# Shaping a minibinder for RuvA

The starting design is an 85-residue helical minibinder that rests two of its helices against strands and loops of RuvA, a Holliday junction branch migration subunit from Synergistales. All structures and binding outcomes here come from computational prediction rather than measurement.

Target sequence: MLRYLEGLVTEKQDEGICLFVHGFGFYLYCSKSVINSVNEGDQRKIYTHLQVGENALGLYGFMEEEERELFQLLLTVKGVGARMAMSFLRHLDLGEIAEAISTSQVELLSTVPGVGKKTAERVCFELKQKIEKSSASSLRPILGDRHVTGTVLEALASLGFSPGEAMRAVASASRQDSAAAETEEKLLQAALKELQRRK

Starting binder: SRAKRRLVERMREFMEDYLEVMYGRRSEAYQRFRRIAERIDHLDPNSEASDLLAAFLEILADHPLDGATFARRLPRFARRRRRRQ

Here is the predicted structure of the unmutated complex.
Amino acid sequence: MLRYLEGLVTEKQDEGICLFVHGFGFYLYCSKSVINSVNEGDQRKIYTHLQVGENALGLYGFMEEEERELFQLLLTVKGVGARMAMSFLRHLDLGEIAEAISTSQVELLSTVPGVGKKTAERVCFELKQKIEKSSASSLRPILGDRHVTGTVLEALASLGFSPGEAMRAVASASRQDSAAAETEEKLLQAALKELQRRK
Amino acid sequence: SRAKRRLVERMREFMEDYLEVMYGRRSEAYQRFRRIAERIDHLDPNSEASDLLAAFLEILADHPLDGATFARRLPRFARRRRRRQ
Repeated sequence: MLRYLEGLVTEKQDEGICLFVHGFGFYLYCSKSVINSVNEGDQRKIYTHLQVGENALGLYGFMEEEERELFQLLLTVKGVGARMAMSFLRHLDLGEIAEAISTSQVELLSTVPGVGKKTAERVCFELKQKIEKSSASSLRPILGDRHVTGTVLEALASLGFSPGEAMRAVASASRQDSAAAETEEKLLQAALKELQRRK
Repeated sequence: SRAKRRLVERMREFMEDYLEVMYGRRSEAYQRFRRIAERIDHLDPNSEASDLLAAFLEILADHPLDGATFARRLPRFARRRRRRQ
């Protein structure tokens, strides 16, 4: 399985780069993070996704494995092709997209060019549980300590709080008192206190 | 789909033809690619194409792509292939 390409950046354009690897010139359609970090003449390692279309191959490039993983998750949504999935990563940061999906911020996702409200709703609906339940190990560092935090977030969801409310409350509680984050019970109690204060 | 499978098949055929034109059917490079390609799963076109490209690049690390030589040799190779049919 091709996971990355490493080579010389021979050309940079607004939406991609040409990467020269072992005599082969690859054009990569790239995330904003690649475009902002990479210059012609650089020797770079770019994480990749190869997409087989009906008439052509598309090669997509990312700075981090987590970006590629989110891109691949977006591709699992009906009506989201590779070009639309890349549009998310060109306009929003990885953490913003993951949080928006988790908290159903449909309006934020629909600001992405080419993404309508119906598509944004479908993305949130289909991917929300995949990011929260699949151990989401490559996307979870954005959310802090997985073991304790994950259990508390599930408990808050069972009590009827939205994922966005739950994540904000847990993050605030952990920031104010690191000792409260040591156990699930302490963190849950601190997060509930935060949610009541915001009512 | 059938169109996606056909595209991946053309990709594999190009890689095999390139290695045969450059190094011959009996070469270590050609035979190594063939062995790897035979083990690649055909269920998902994206995964298959990704595995084929990874295998090809592994060979190109030792035998960098030489498009000029390939282009020069290709017409003779194409005529020999037609005569075998």

The binder's first helix lies along target Val52 to Leu57. Its third helix covers target Leu2, His22, Phe24 and Phe26, and forms hydrogen bonds around target Met1, Leu2, Gln51 and Val52. Each variant is compared with the current lead, initially this design. Residues belong to the binder unless marked as the target's.

## Variant 1

Problem: What do Leu7Gly, Leu57Phe and Leu60Glu do together?

Solution: Predicted affinity is far lower, and no reliable binding arrangement emerges. Glycine removes the first-helix side chain that met target Ala56 and Leu57. In the third helix, phenylalanine adds bulk beside target Phe26 and glutamate brings charge near target Phe24, either of which may suit these oily surfaces poorly.

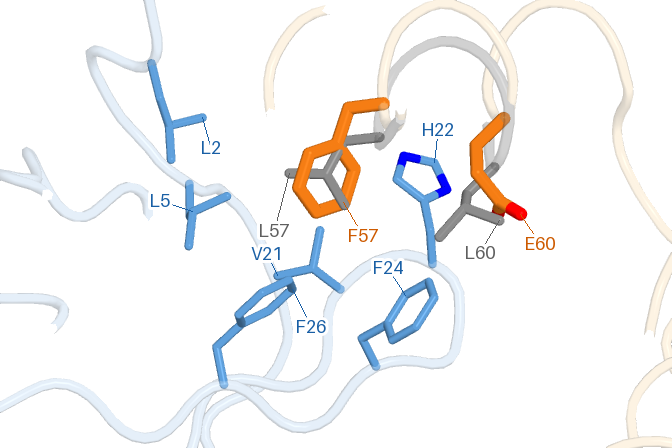
Leu57Phe and Leu60Glu near target His22, Phe24 and Phe26, with old side chains gray, new ones orange and target residues blue. Each close-up shows one of several predicted models, with close polar atoms joined by dashes; the text counts only contacts that most of the models share.

## Variant 2

Problem: How does the binder fare with Ser1Gly, Lys4Ile and Ala54Val?

Solution: The set is predicted to be very harmful, leaving the binder's placement uncertain. Ser1 only grazed the target, but Lys4 lay along target Val52 and Gly53, and Ala54 against target Leu2. Branched replacements may fit those spots badly.

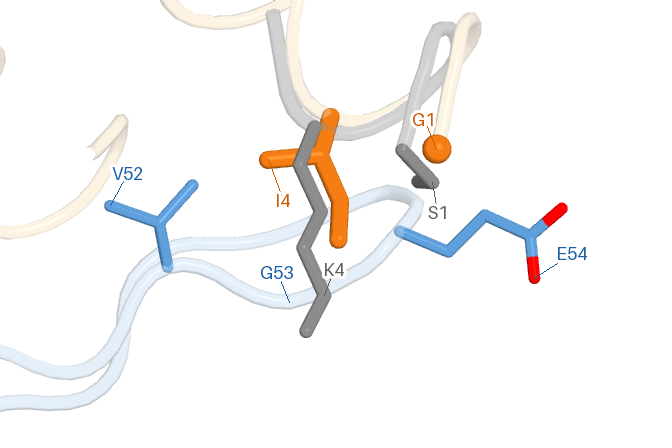
Lys4Ile and Ser1Gly beside target Val52, Gly53 and Glu54.

## Variant 3

Problem: What follows from Leu7Val, Asn46Trp and Ala54Arg?

Solution: Predicted affinity falls sharply, with no trustworthy docking. Asn46, early in the third helix, hydrogen-bonded to target Gln51 and the backbone of target Val52, which bulky tryptophan probably cannot reproduce. The other mutations shorten one nonpolar contact residue and put charge on another.

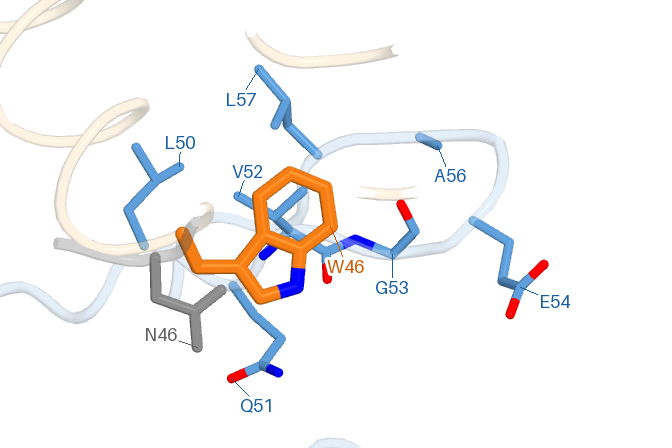
Asn46Trp laid onto the earlier design's pose, near target Leu50, Gln51 and Val52.

## Variant 4

Problem: What happens with Arg25Pro, Asn46Gln and Glu48Ala?

Solution: Predicted affinity is much higher, and all three mutations enter the current lead. Gln46 gives up the bond to target Gln51 but hydrogen-bonds to the backbone of both target Leu50 and Val52, plausibly thanks to its longer reach. Lys4 gains target Glu54, and Phe14 and Tyr18 settle against target Phe24, while Pro45 and Leu65 lose contacts. Positions 25 and 48 stay clear of the target, though they could act through the fold, so credit cannot be assigned singly.

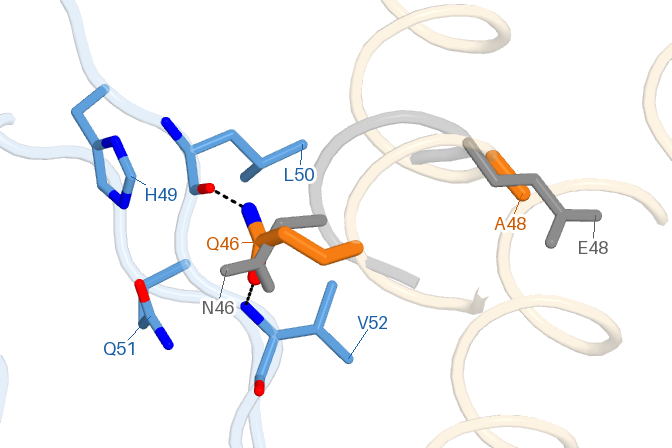
Asn46Gln and Glu48Ala with target His49 through Val52.

## Variant 5

Problem: Where do Val8Leu, Gln46Ser and Asp51Leu take the design?

Solution: They are predicted to be harmful. Leu8 loses valine's contact with target Val52. The short Ser46 still bonds to that residue's backbone but misses target Leu50, and nonpolar Leu51 cannot keep aspartate's hydrogen bond to the backbone of target Met1.

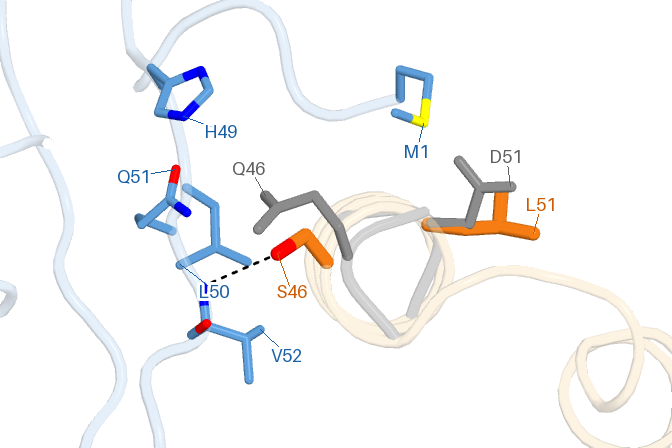
Gln46Ser and Asp51Leu with target Met1, Leu50 and Val52.

## Variant 6

Problem: What is the effect of Ser1Asp, Val8Pro and Phe14Ile?

Solution: Modelled affinity is much lower. The lead's Ser1 hydrogen-bonds to target Glu54, whereas Asp1, possibly repelled, does not. Positions 8 and 14 lose target Val52 and Phe24 respectively, and Lys4 loses its partners too. Proline may distort the first helix.

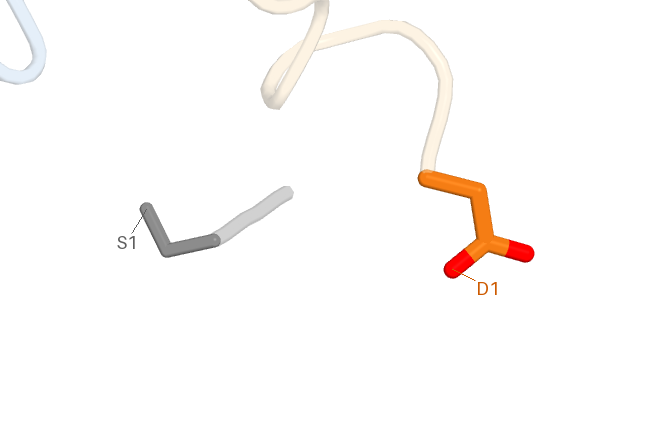
Ser1Asp, with the old binder laid onto the new pose and no target residue close enough to draw.

## Variant 7

Problem: How do Tyr18Gly, Ala49Val and Asp51Val perform?

Solution: The combination is predicted to be strongly harmful. Val49 presses more fully against target Leu50 and Val52 and reaches target Leu57. However, Gly18 has no ring to offer target Phe24, Phe14 leaves it too, and positions 50 and 51 stop bonding to the target's N-terminal backbone. These losses seem to outweigh the added packing.

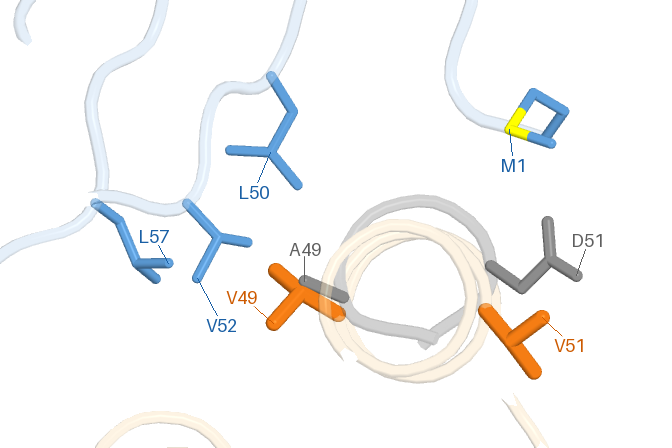
Ala49Val and Asp51Val with target Met1, Leu50, Val52 and Leu57.

## Variant 8

Problem: What comes of Lys4Leu, Leu53Arg and Ala54Gln?

Solution: Predicted affinity drops steeply, and the complex cannot be modelled with confidence. Leu53 sat against target Leu2 and Phe26, where burying arginine's charge is probably costly. Its neighbor Ala54 becomes larger and polar, while Leu4 removes a positive charge near target Glu54.

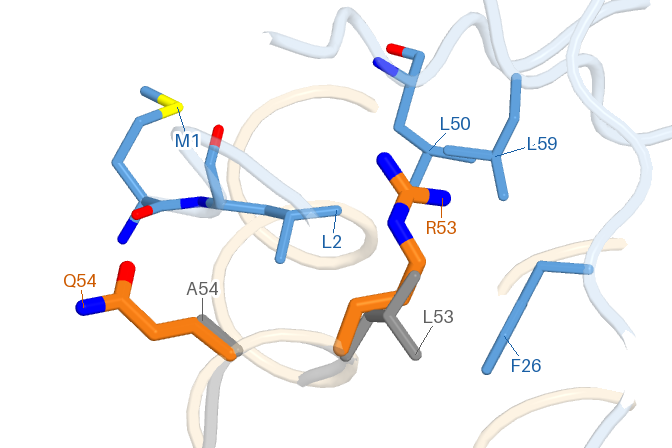
Leu53Arg and Ala54Gln laid onto the earlier design's pose, near target Met1, Leu2 and Phe26.

## Variant 9

Problem: What changes with Leu7Phe, Gln46Thr and Leu60Val?

Solution: Much lower affinity is predicted. Phe7 spreads across target Glu54 to Leu57, but Ser1 and Lys4 both lose target Glu54. Thr46, apparently too short, drops glutamine's backbone bonds. Val60 only brushes target His22, where leucine covered both it and target Phe24.

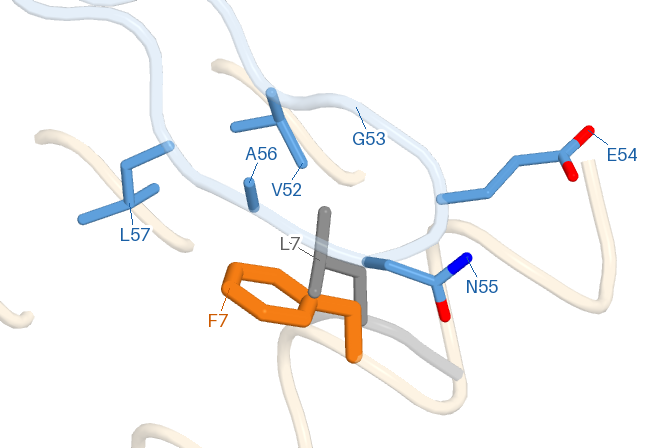
Leu7Phe against target Glu54, Asn55, Ala56 and Leu57.

## Variant 10

Problem: How does the lead respond to Ser1Ala, Phe14Pro and Ala61Asn?

Solution: These mutations are predicted to be very harmful. Ala1 lacks the hydroxyl for bonding to target Glu54, and Asn61 sits more loosely against target His22 than alanine did. Pro14 gives up target Phe24 and may kink the first helix, since Val8 also leaves target Val52.

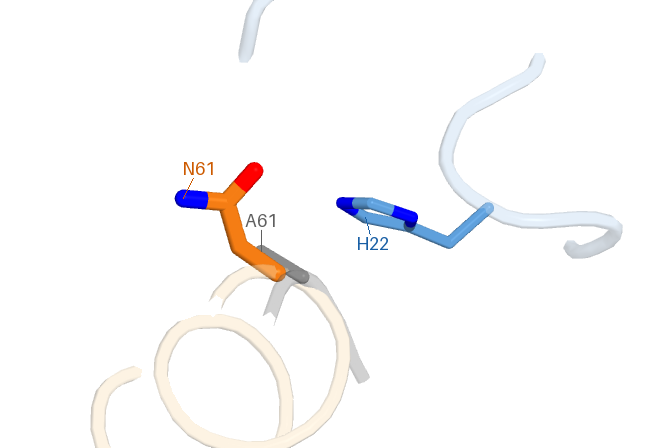
Ala61Asn beside target His22.

## Variant 11

Problem: What results from Leu7Met, Ser50Phe and Ala61His?

Solution: Computed affinity is far lower. Met7 extends leucine's reach to target Val52 and Asn55, and His61 keeps target His22. Phe50 rests against target Met1 and Leu2, but serine's hydrogen bond there disappears, as do those from Asp51 and Ser1. Nonpolar contact appears a poor substitute.

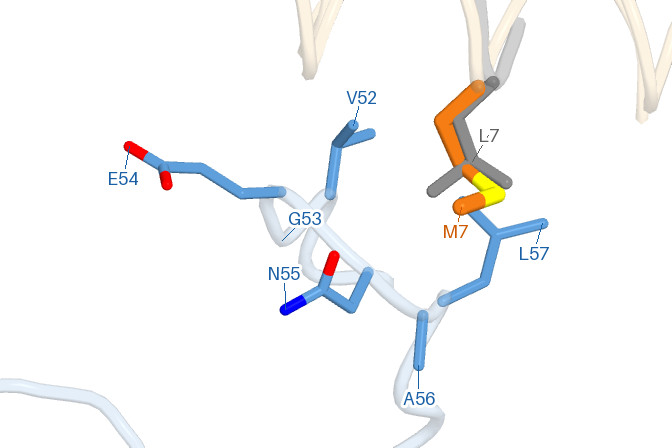
Leu7Met among target Val52, Asn55, Ala56 and Leu57.

## Variant 12

Problem: What do Lys4His, Phe56Lys and Leu57Ala bring?

Solution: They bring a large predicted loss of affinity, with no dependable placement of the binder. Phe56 and Leu57 covered target Phe24 and Phe26, and a charged lysine and small alanine probably leave those rings poorly matched. His4 also shortens the side chain running along target Val52 to Glu54.

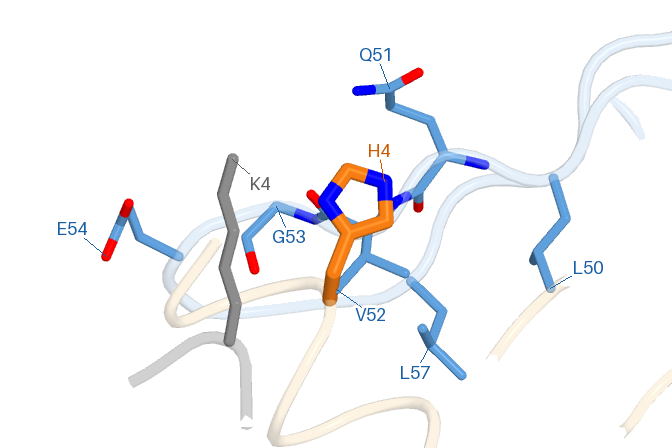
Lys4His laid onto the earlier design's pose, near target Val52, Gly53 and Glu54.

## Variant 13

Problem: How do Leu7His, Val8Ile and Ala54Gln compare with the lead?

Solution: Predicted affinity is lower. His7 adds hydrogen bonds to the backbone of target Glu54 and Asn55, and Gln54 to that of target Met1 and Leu2. Meanwhile, position 7 loses target Ala56 and Ile8 loses target Val52. The new bonds may not repay the cost of stripping water from polar groups.

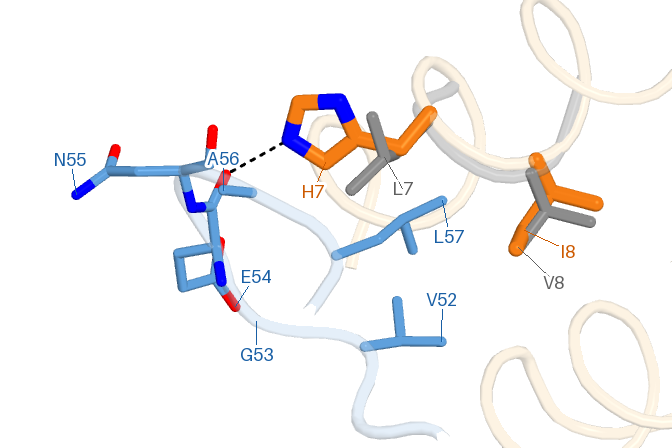
Leu7His and Val8Ile with target Val52 through Leu57.

## Variant 14

Problem: What is the result of Leu7Phe, Ala54Gly and Leu60Phe?

Solution: The trio is predicted to be strongly harmful. As in variant 9, Phe7 broadens its contact while Ser1 and Lys4 lose target Glu54, suggesting that the ring displaces them. Gly54 nearly loses target Leu2, and Phe60 keeps leucine's partners, target His22 and Phe24.

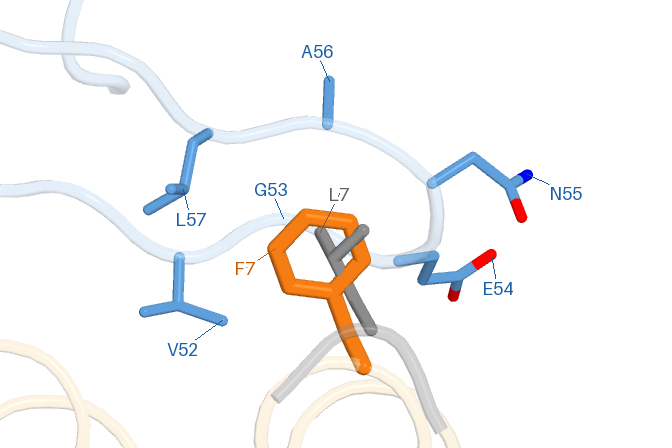
Leu7Phe beside target Gly53 through Leu57.

## Variant 15

Problem: What happens with Met11Leu, Ala61Gly and Phe70Arg?

Solution: They are predicted to be helpful, and all join the current lead. Leu11, in the first helix, keeps methionine's nonpolar contact with target Leu57. Gly61 eases away from target His22, and Arg70, in the fourth helix, newly skims target Gly23. These small contact changes do not explain the gain.

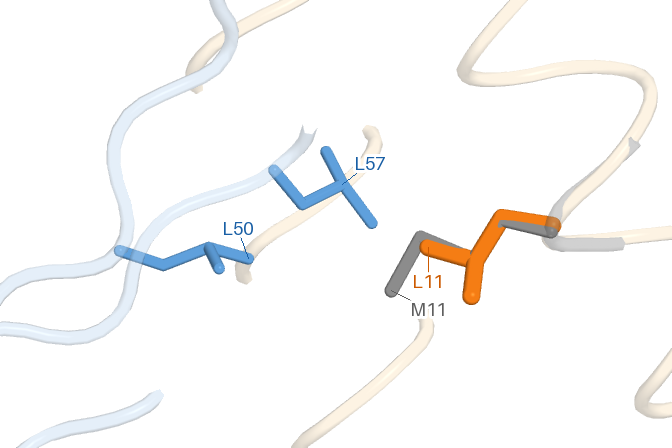
Met11Leu near target Leu50 and Leu57.

## Variant 16

Problem: How do Lys4Arg, Ala54Arg and Leu57Phe fare?

Solution: Predicted affinity is far lower. Arg4 bonds to the backbone of target Val52 but loses target Gly53. Arg54 keeps target Met1 and Leu2 yet approaches target Arg3, a likely repulsion. Phe57 reaches beyond target Phe26 to target Leu5, Val21 and His22, while Leu53 loses that ring, perhaps through crowding.

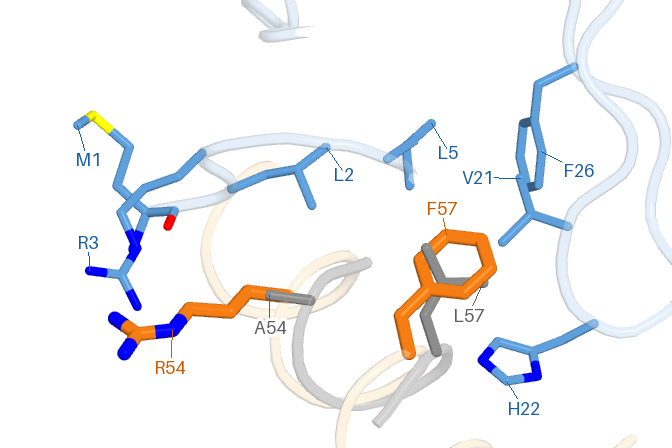
Leu57Phe and Ala54Arg with target Leu2, Arg3, Val21 and Phe26.

## Variant 17

Problem: What follows from Leu7Gln, Asp51Ser and Leu57Pro?

Solution: The mutations are predicted to be very harmful. Gln7 trades packing against target Ala56 and Leu57 for a backbone bond to target Glu54, and Ser51 loses the bond to target Met1. Pro57 shifts from target Phe26 to target Leu5 and may strain the third helix.

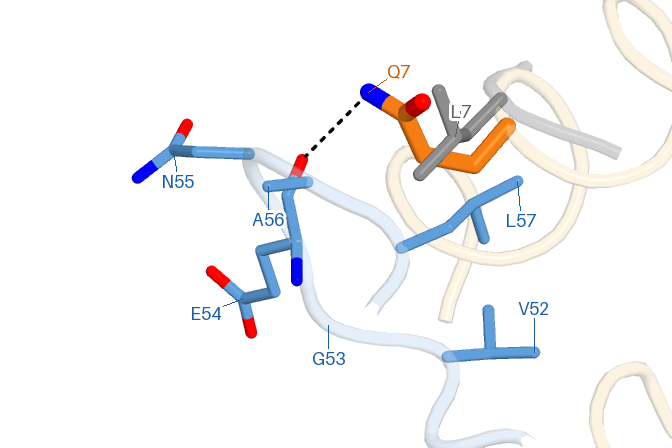
Leu7Gln beside target Glu54, Ala56 and Leu57.

## What this target wants

The best design is variant 15, with a confidently modelled interface and much higher predicted affinity than the start. It carries Met11Leu, Arg25Pro, Asn46Gln, Glu48Ala, Ala61Gly and Phe70Arg.

Final binder: SRAKRRLVERLREFMEDYLEVMYGPRSEAYQRFRRIAERIDHLDPQSAASDLLAAFLEILGDHPLDGATRARRLPRFARRRRRRQ

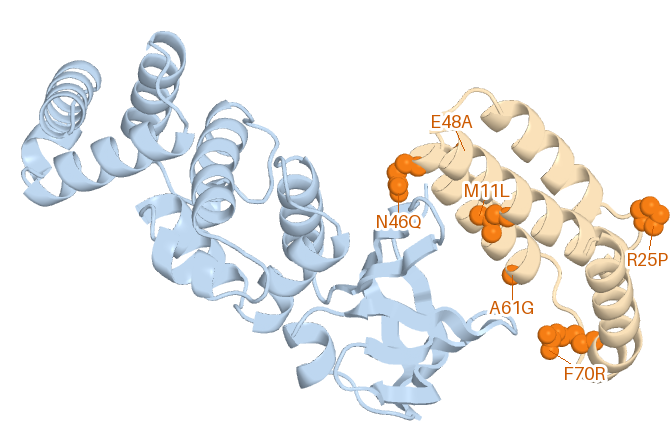
The whole final complex, with the target pale blue, the binder pale orange and side chains that differ from the start as orange spheres.

Because mutations always came in groups, preferences at single positions are inferences. The predictions favor nonpolar cover for the target's exposed rings: Phe14, Tyr18, Phe56 and Leu60 around target Phe24, and Leu53 and Leu57 against target Phe26. They also favor moderate aliphatic side chains in the first helix, with Leu7 and Leu11 meeting target Leu57 and Val8 meeting target Val52. A small Ala54 suits target Met1 and Leu2.

Polar groups are favored where they reach specific partners. Gln46 bonds to the backbone of target Leu50 and Val52, Ser50 and Asp51 to the target's N-terminal backbone, and Ser1 to target Glu54, beside the long side chain of Lys4.

The predictions argue against charges on the nonpolar face, prolines within the contacting helices, shorter side chains at position 46, and extra bulk at positions 7, 54 and 57, even when it adds contacts.